# Mutating an antibody Fv against FliW

The target was the flagellar assembly factor FliW from Clostridia, possibly just one domain of it: MKIKTKFFGEIEVEEKQIINFVEGIPGFPEYERYVLINDEEVGFTFLQSIDEWSLCFITLPPATIVGDYSFDLSDEAVEKLELEKPEDAITLAILNIPEDFKKMTANLRAPIVINVKNNKGIQELLDGDNYSMKHQVFKGDV

The starting binder was this antibody Fv: VH: EVQLVESGGGLVQPGGSLRLSCAASGFIIRMFPMNWVRQAPGKGLEWVGFIAISSSYKTTEYSTSVKGRFTISRDNSKNTLYLQMNSLRAEDTAVYYCARDGYDGYMEFWGQGTLVTVSS VL: DIQMTQSPSSLSASVGDRVTITCRASSSKTLKHWYQQKPGKAPKLLIYDASSLASGVPSRFSGSGSGTDYTLTISSLQPEDFATYYCQQRYSSIWTFGQGTKLEIK

The predicted pose of the binder on its target:
């Protein structure tokens, strides 16, 4: 099927690539269907809505930002994802990319979690104060 | 700091060709969508075309006024965007700007432009 | 075809006046942006997504609108606001500018 995107123009995607967020992503509950698009150079993953071209989240794997990123999924999240094994999940941190690229931040406290076996996704808000919603990706810049 | 510098403008006869360059500094050009926009003397802004973020998708788009005659490309090793203009017409006379889209989806950074004059 | 109709094409006003420029977009499914261009300079982004103020833009500038009708307002005109103003719509990889509004300060 052909979809319009925010950064890649019109592209062809296959139904098997579609990731379903049954409750959407917080702030965007009406948009449940997304695809992942990778850039070739920096390793960004673009979580692009198939239904709204202007809705696109830019992400990185949290482990590329902090080396020991770990958390326990809530029982509710495990149930919604139908997650059988922890290794079936991938995790993406949504980025905020301002005009000064070096001031990029990542939301490490509310990761995107996707079950790769069934392509179900959620955004999970982590308990506690272990991770920031605005973690600075590049050290040394304030 | 982000900078865009256009070059390659000049006088060319109708039916001729010209290649414009847009040298980028302060960012990696293939990581951003890029646009060409032109402005005829005393006239408004006109979008010319778009090249997507570098990926397995090689998407370019063009306004109907230039489609089939103009081609956008980039050279990642030189951090440079190009506009190849063929079969030039008098109505292509304009200042040509390159512009970088922000990740918020608008033309945030512009060059200062290069003048193309198509005249006999 | 995606089109924008911008009005007025020119406008003369005094320092301190409230000025409104309007655009009609051909579709409500597009993002709407506003640019300022001073003579001999490249355009500068003022407003994105109809109402969000770009970095470094004075708060006297504001954008509003719904559906296909959008406005740029300057609440108290300053001498440095002499410029041409363009509305723009974006639909994925397709961009369209309005014809521009030349604002002259008396």
């Amino acid at each position: 099927m052909k979809i319009k995107t925010k950064f890649f123009g019109e592209i062809e995607v296959e139904e098997k690539q579609i990731i379903n967020f049954v409750e959407g992503i917080p702030g965007f509950p009406e948009y449940e269907r997304y695809v992942l698009i990778n850039d070739e150079e920096v390793g960004f993953t673009f979580l692009q809505s198939i239904d709204e071209w202007s809705l696109c989240f830019i992400t990185l794997p949290p482990a590329t930002i902090v080396g020991d990123y770990s958390f326990d999924l809530s029982d509710e999240a495990v149930e919604k994802l139908e997650l059988e094994k922890p290794e079936d999940a991938i995790t993406l941190a949504i980025l905020n990319i301002p005009e000064d690229f070096k001031k990029m931040t990542a939301n490490l406290r509310a990761p995107i979690v996707i079950n790769v076996k069934n392509n179900k996704g959620i955004q999970e808000l982590l308990d506690g104060d272990n991770y920031s919603m605005k973690h600075q990706v590049f050290k040394g810049d304030v | 700091e982000v900078q865009l510098v256009e070059s390659g403008g000049g006088l060319v006869q109708p039916g001729g060709s010209l290649r414009l360059s847009c040298a980028a500094s302060g960012f990696i050009i293939r990581m951003f969508p890029m646009n060409w926009v032109r402005q005829a003397p005393g006239k408004g802004l006109e979008w010319v075309g778009f090249i997507a973020i570098s990926s397995s998708y090689k998407t370019t788009e063009y306004s109907t006024s230039v489609k089939g005659r103009f081609t956008i490309s980039r050279d990642n090793s030189k951090n440079t965007l190009y506009l190849q203009m063929n079969s030039l017409r008098a109505e292509d006379t304009a200042v040509y700007y390159c512009a970088r889209d922000g990740y918020d989806g608008y033309m945030e950074f512009w060059g200062q432009g290069t003048l193309v004059t198509v005249s006999s | 075809d995606i089109q924008m109709t911008q009005s007025p094409s020119s406008l003369s006003a005094s320092v301190g006046d409230r000025v409104t420029i309007t655009c009609r977009a051909s579709s409500s499914k597009t993002l709407k942006h506003w640019y300022q261009q001073k003579p001999g300079k490249a355009p500068k982004l003022l407003i994105y997504d109809a109402s969000s103020l770009a970095s470094g833009v004075p708060s006297r500038f504001s954008g509003s609108g719904s559906g296909t009708d959008y406005t740029l307002t300057i609440s108290s005109l300053q001498p440095e606001d002499f410029a041409t103003y363009y509305c723009q719509q974006r639909y994925s990889s397709i961009w369209t500018f309005g014809q521009g509004t030349k604002l002259e300060i008396k």

Below, H: and L: mark the binder's heavy and light chains, each numbered sequentially, and residues without a prefix belong to FliW. The site included the T5 to G9 loop, strand residues such as I37, F44 and F46, and loops carrying E41, W53 and I97 to F101. All structures and binding outcomes here came from computer prediction, and none was measured.

## The heavy chain around F7 and F8

With H:R30W and H:T59E, binding was predicted to weaken sharply. H:R30 in CDR-H1 had rested against E41, while H:T59 in CDR-H2 had packed on F8 and hydrogen-bonded to its backbone. The variant could not be placed reliably. Removing a positive charge beside E41 and adding a negative one beside F8 both looked unfavorable, but their effects could not be separated.

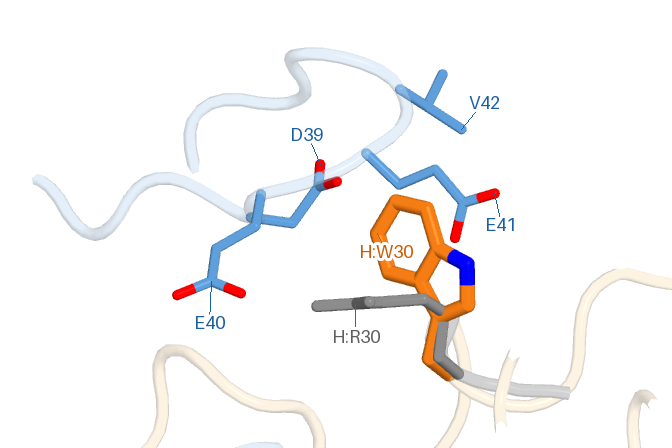
H:R30W laid onto the earlier design's pose near D39, E40, E41 and V42, with the old side chain gray, the new one orange and target residues blue. Here and below, any dashes link polar atoms that lie close in one sampled model; only those that persist from model to model count as bonds in the text.

With H:P33F applied, predicted binding was greatly reduced. This CDR-H1 proline had sat against F7, and the phenylalanine version had no dependable binding mode. The larger ring may have crowded F7, or the loop may have needed proline's rigidity.

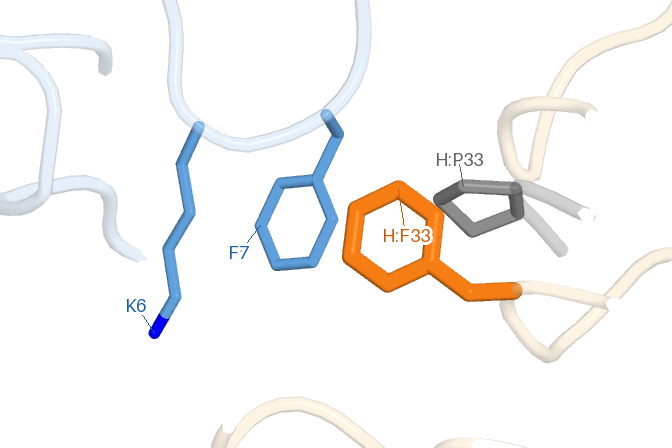
H:P33F with K6 and F7 of the target.

Computed for H:I53L: essentially unaltered binding. H:I53 in CDR-H2 had packed against F7, F8 and F46, with a backbone-to-backbone hydrogen bond to F7. Leucine lost the bond but kept the packing and reached V42, while H:S54 and framework residue H:N76 picked up contacts with E41. The gains and the loss apparently canceled, and the isoleucine stayed.

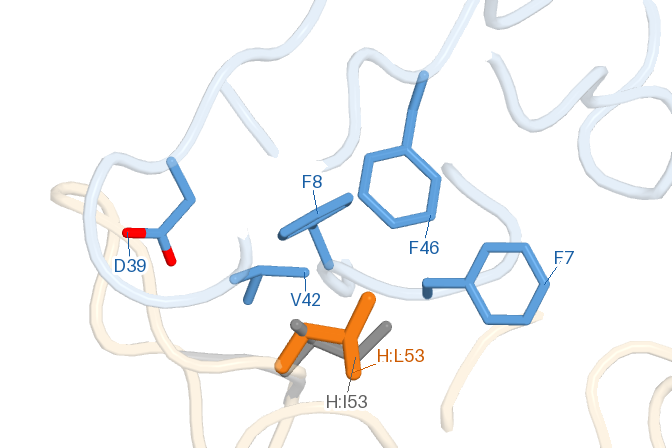
H:I53L among F7, F8, D39, V42 and F46.

## The F101 edge and CDR-L3

Put simply, H:F32K with H:R100K made the modelled binder stick less tightly. H:F32 in CDR-H1 had packed against F101, and H:R100 in CDR-H3 had only grazed E99. Neither lysine settled against the target, and H:Y103 came away from F44 and F46. Lost hydrophobic packing was a plausible cause, though either mutation could have been responsible.

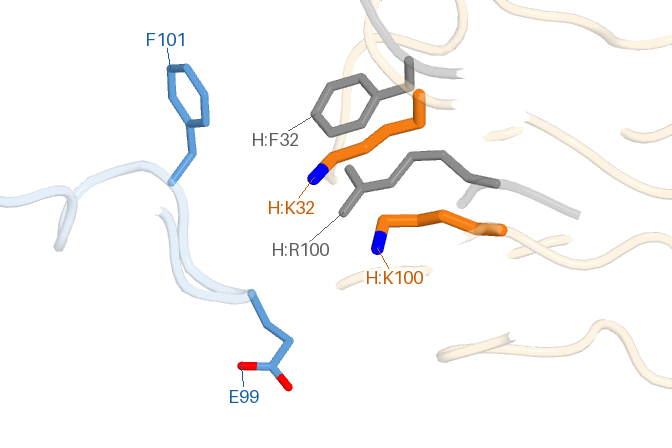
H:F32K and H:R100K with E99 and F101.

Scoring L:S92A suggested roughly unchanged binding. The CDR-L3 serine had lain against K4 and W53 and hydrogen-bonded to the backbone of T5. Alanine kept the packing without the bond, and H:Y103 lost touch with F44. The serine hydroxyl therefore seemed dispensable, but the variant offered no gain and was not kept.

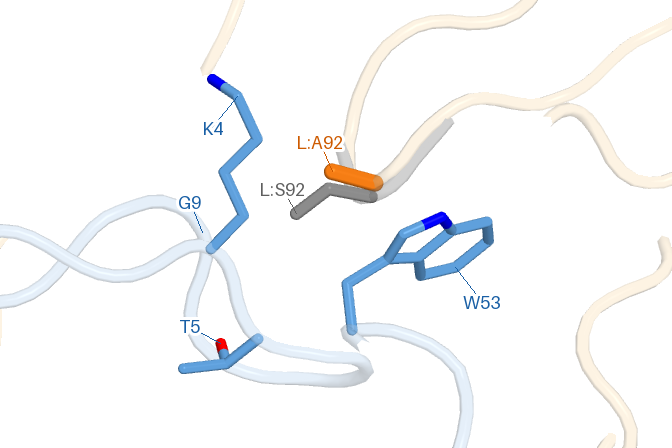
L:S92A near K4, T5, G9 and W53.

## CDR-H2 along F8

With H:T59D, predicted binding weakened drastically. The threonine's packing and hydrogen bond at F8 gave way to a complex too uncertain to interpret. Threonine offers a hydroxyl donor and a methyl group, whereas aspartate offers neither and is costly to bury. That reading also fitted the earlier variant containing H:T59E.

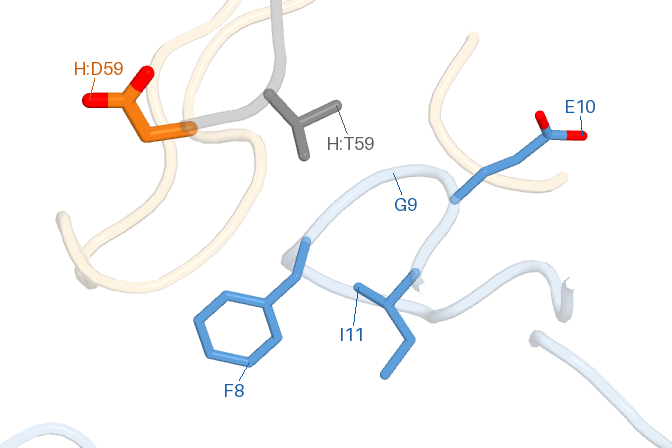
H:T59D beside F8, G9, E10 and I11.

With H:I53Y and H:S55I applied, binding was expected to be much reduced. H:I53 had nestled among F7, F8 and F46, with H:S55 also against F8, and the variant found no convincing position on the target. Enlarging both side chains may have overfilled the space, though neither was tested alone.

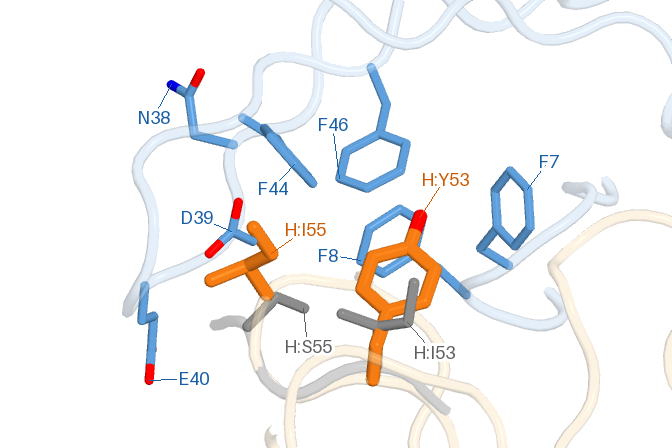
H:I53Y and H:S55I laid onto the earlier design's pose, near F7, F8, D39, F44 and F46.

## The light chain at W53

Computed for L:R90G: far weaker binding. This CDR-L3 arginine had bridged separate parts of the site, lying against W53 while hydrogen-bonding to the K6 backbone. With glycine, the docking became unreliable. Glycine has no side chain for either job, and it may also have loosened the loop.

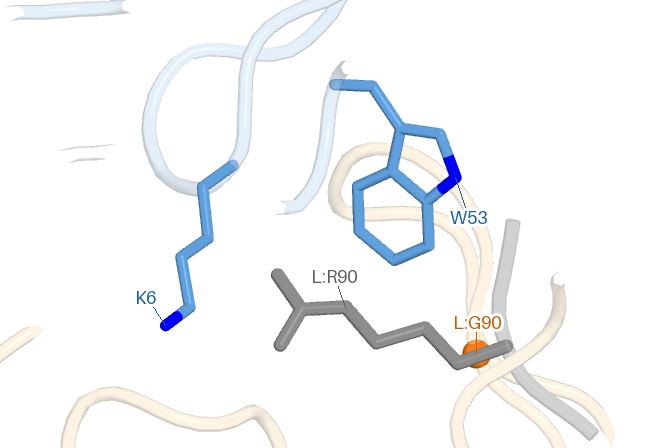
L:R90G with K6 and W53.

Put simply, L:K29I made the binder stick far less tightly in the prediction. L:K29 in CDR-L1 had hydrogen-bonded to W53 through its backbone, and the variant gave no trustworthy complex. Isoleucine has the same backbone groups, so the contacts did not explain this. Its branched side chain may have altered the loop's shape.

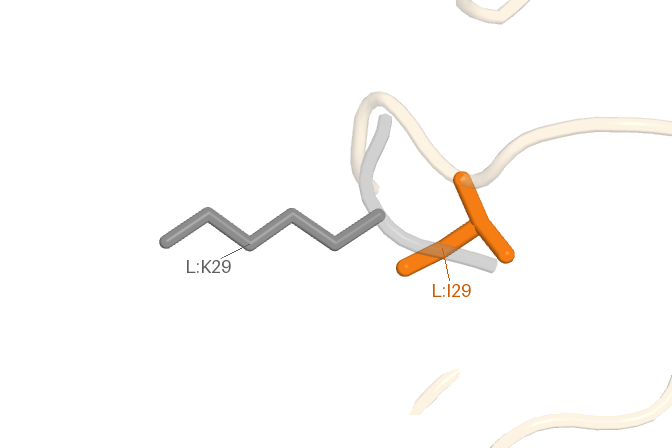
L:K29I, with no target residue close enough to be drawn.

## Both sides of the T5 to G9 loop

Scoring H:I53M with L:S92V suggested much better binding, and this became the best design so far. Methionine packed against F7, F8 and F46 and added V42, without isoleucine's backbone bond to F7. Valine gave up serine's bond to T5, kept K4 and W53, and added G9. Elsewhere, H:P33 left F7 and H:Y103 left F46.

A closer nonpolar fit was a reasonable inference, since methionine can flex between aromatic rings and valine offers more surface than serine. However, leucine at H:53 had touched the same residues to no benefit, so the contacts alone did not account for the gain, and neither mutation could take sole credit.

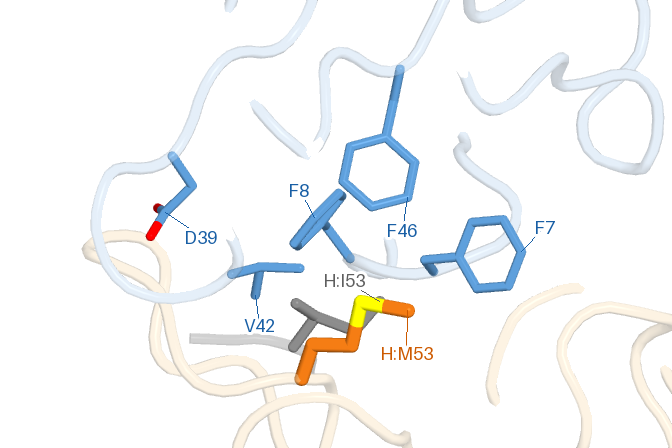
H:I53M among F7, F8, D39, V42 and F46.

## CDR-H3

With H:Y103N, modelled binding weakened relative to that new design. The tyrosine had packed against F7, F44, I58 and I97. Asparagine kept the backbone hydrogen bond to K6 and added a bond to the I97 backbone, but lost the packing. H:D104 also formed a salt bridge with K6, and L:Y91 a hydrogen bond to K4. Evidently these polar gains could not replace a ring in a hydrophobic pocket.

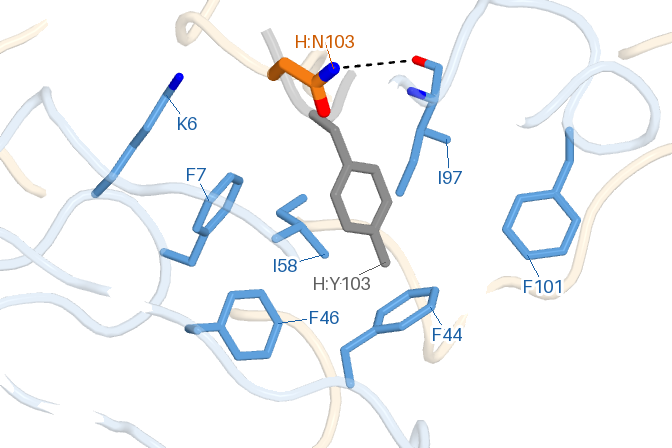
H:Y103N with K6, F7, F44, F46, I58, I97 and F101.

With H:G102N applied, predicted binding was reduced. The glycine had only brushed F7, and asparagine made no lasting contact. Over in CDR-H2, H:S56 lost its backbone hydrogen bond to D39. Glycine may have allowed a conformation that seated the Fv better, though the local contacts gave little evidence.

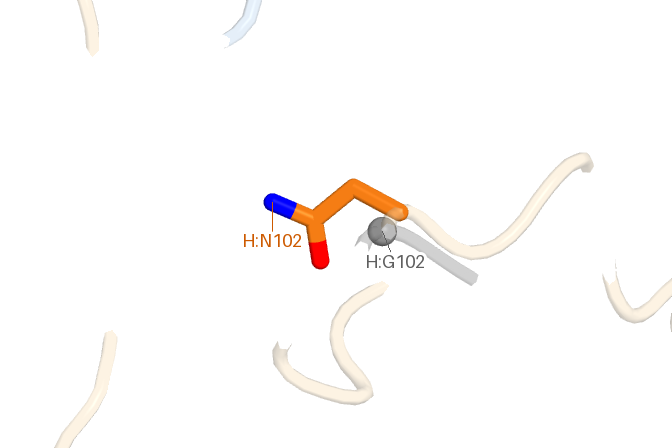
H:G102N, with no target residue near enough to appear.

## CDR-H2 beside D39 and E41

Computed for H:S54Y: much weaker binding. In the best design so far, H:S54 hydrogen-bonded to E41. Tyrosine merely leaned on that glutamate, and H:M31 lost its packing against F101. The bulky ring may have kept the heavy chain from sitting close.

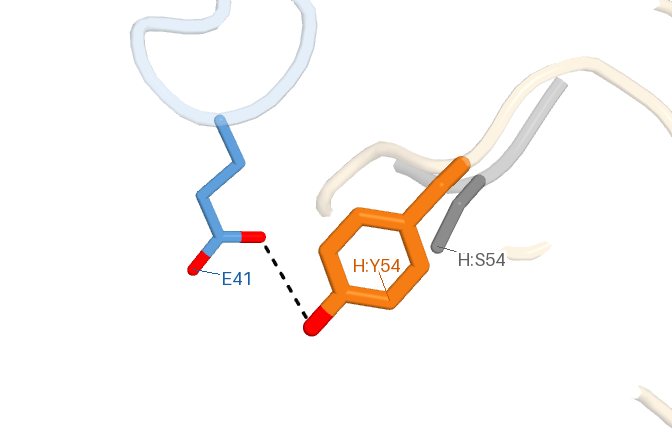
H:S54Y next to E41.

Put simply, H:S54G made the modelled binder stick more tightly, and it was carried forward. Glycine also gave up the bond to E41 and only skimmed D39, E41 and V42. However, H:S55 traded its contact with F8 for packing on E41 and a backbone hydrogen bond to D39, and H:P33 returned to F7. Room or backbone freedom apparently mattered more here than the serine's bond, which suggested that tyrosine's problem had been its size.

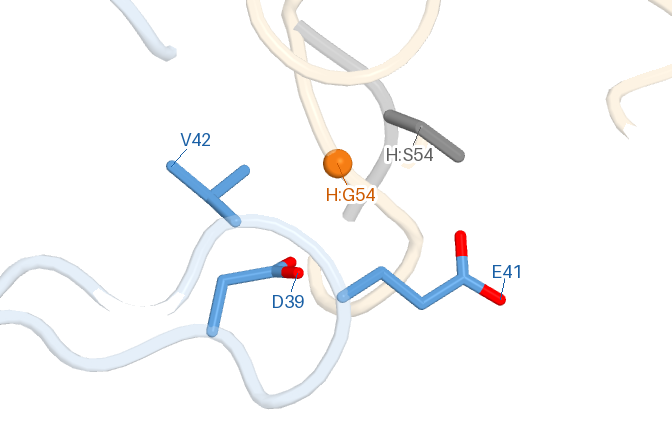
H:S54G near D39, E41 and V42.

## CDR-H1 and CDR-H3 near E99

Scoring H:F32Y with H:Y106G suggested better binding, and both joined the best design so far. H:F32 had packed against F101, which tyrosine only grazed. H:Y106 in CDR-H3 had scarcely reached E99, and glycine made no stable contact. The gains appeared nearby, where H:R100 hydrogen-bonded to the E99 backbone and H:E108 packed against E99, although H:P33 left F7 and H:A52 left F8. The pair may have let CDR-H3 settle toward E99, but their separate contributions were unknown.

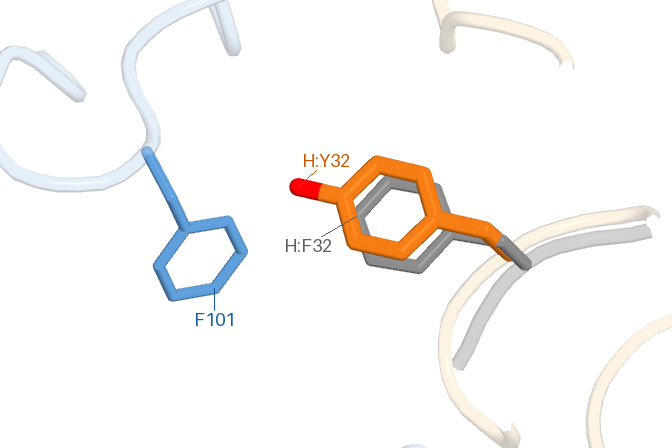
H:F32Y beside F101.

With H:M53G and H:R100S, binding was predicted to weaken severely. Glycine restored the backbone bond to F7 but lost all of methionine's packing, and serine lost arginine's bond to E99. CDR-H1 rearranged too: H:R30 left E41, H:M31 moved from F101 to F46 and I58, and H:I28 met F101. An unfilled hydrophobic patch, the missing arginine or both could have caused the drop.

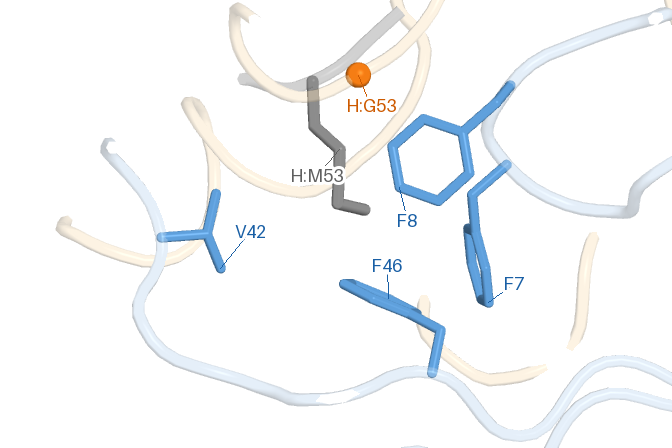
H:M53G with F7, F8, V42 and F46.

## What the predictions favored on FliW

The best design overall carried H:F32Y, H:I53M, H:S54G, H:Y106G and L:S92V. It had a confidently modelled interface and far better predicted binding than the start.

Its sequences were: VH: EVQLVESGGGLVQPGGSLRLSCAASGFIIRMYPMNWVRQAPGKGLEWVGFIAMGSSYKTTEYSTSVKGRFTISRDNSKNTLYLQMNSLRAEDTAVYYCARDGYDGGMEFWGQGTLVTVSS VL: DIQMTQSPSSLSASVGDRVTITCRASSSKTLKHWYQQKPGKAPKLLIYDASSLASGVPSRFSGSGSGTDYTLTISSLQPEDFATYYCQQRYVSIWTFGQGTKLEIK

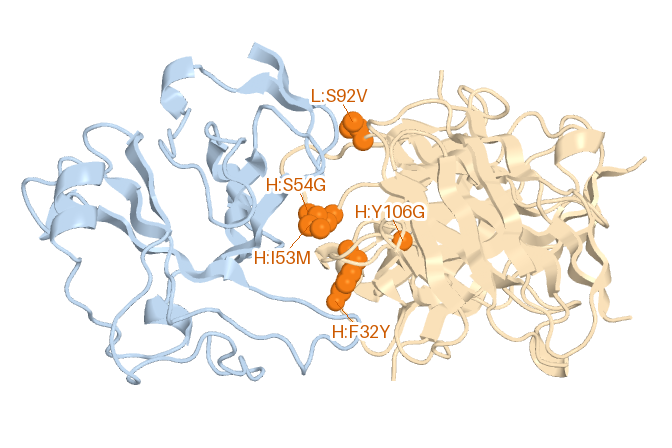
The whole final complex, with the target pale blue, the binder pale orange and side chains that differ from the start as orange spheres.

The predictions favored covering FliW's hydrophobic center with a medium-sized aliphatic side chain at H:53, against F7, F8, V42 and F46, and an aromatic ring at H:103, against F7, F44, I58 and I97. H:M31 and H:Y57 extended that cover, though neither was mutated. A small side chain sufficed at L:92, with valine the best when paired with H:M53.

Around the center, the models favored keeping H:T59 and L:R90 for their hydrogen bonds to the F8 and K6 backbones, along with L:K29 near W53 and the arginines H:R30 and H:R100 at E41 and E99. Those last two were only changed alongside other mutations, so their support was less direct. Glycine was preferred at H:54 and H:102, and it accompanied a gain at H:106.

The changes to avoid, according to these predictions, were bulky rings at H:33 or H:54, an acid at H:59, and enlarging H:53 and H:55 together. Giving up central packing for extra hydrogen bonds was also a poor trade in the modelled complexes.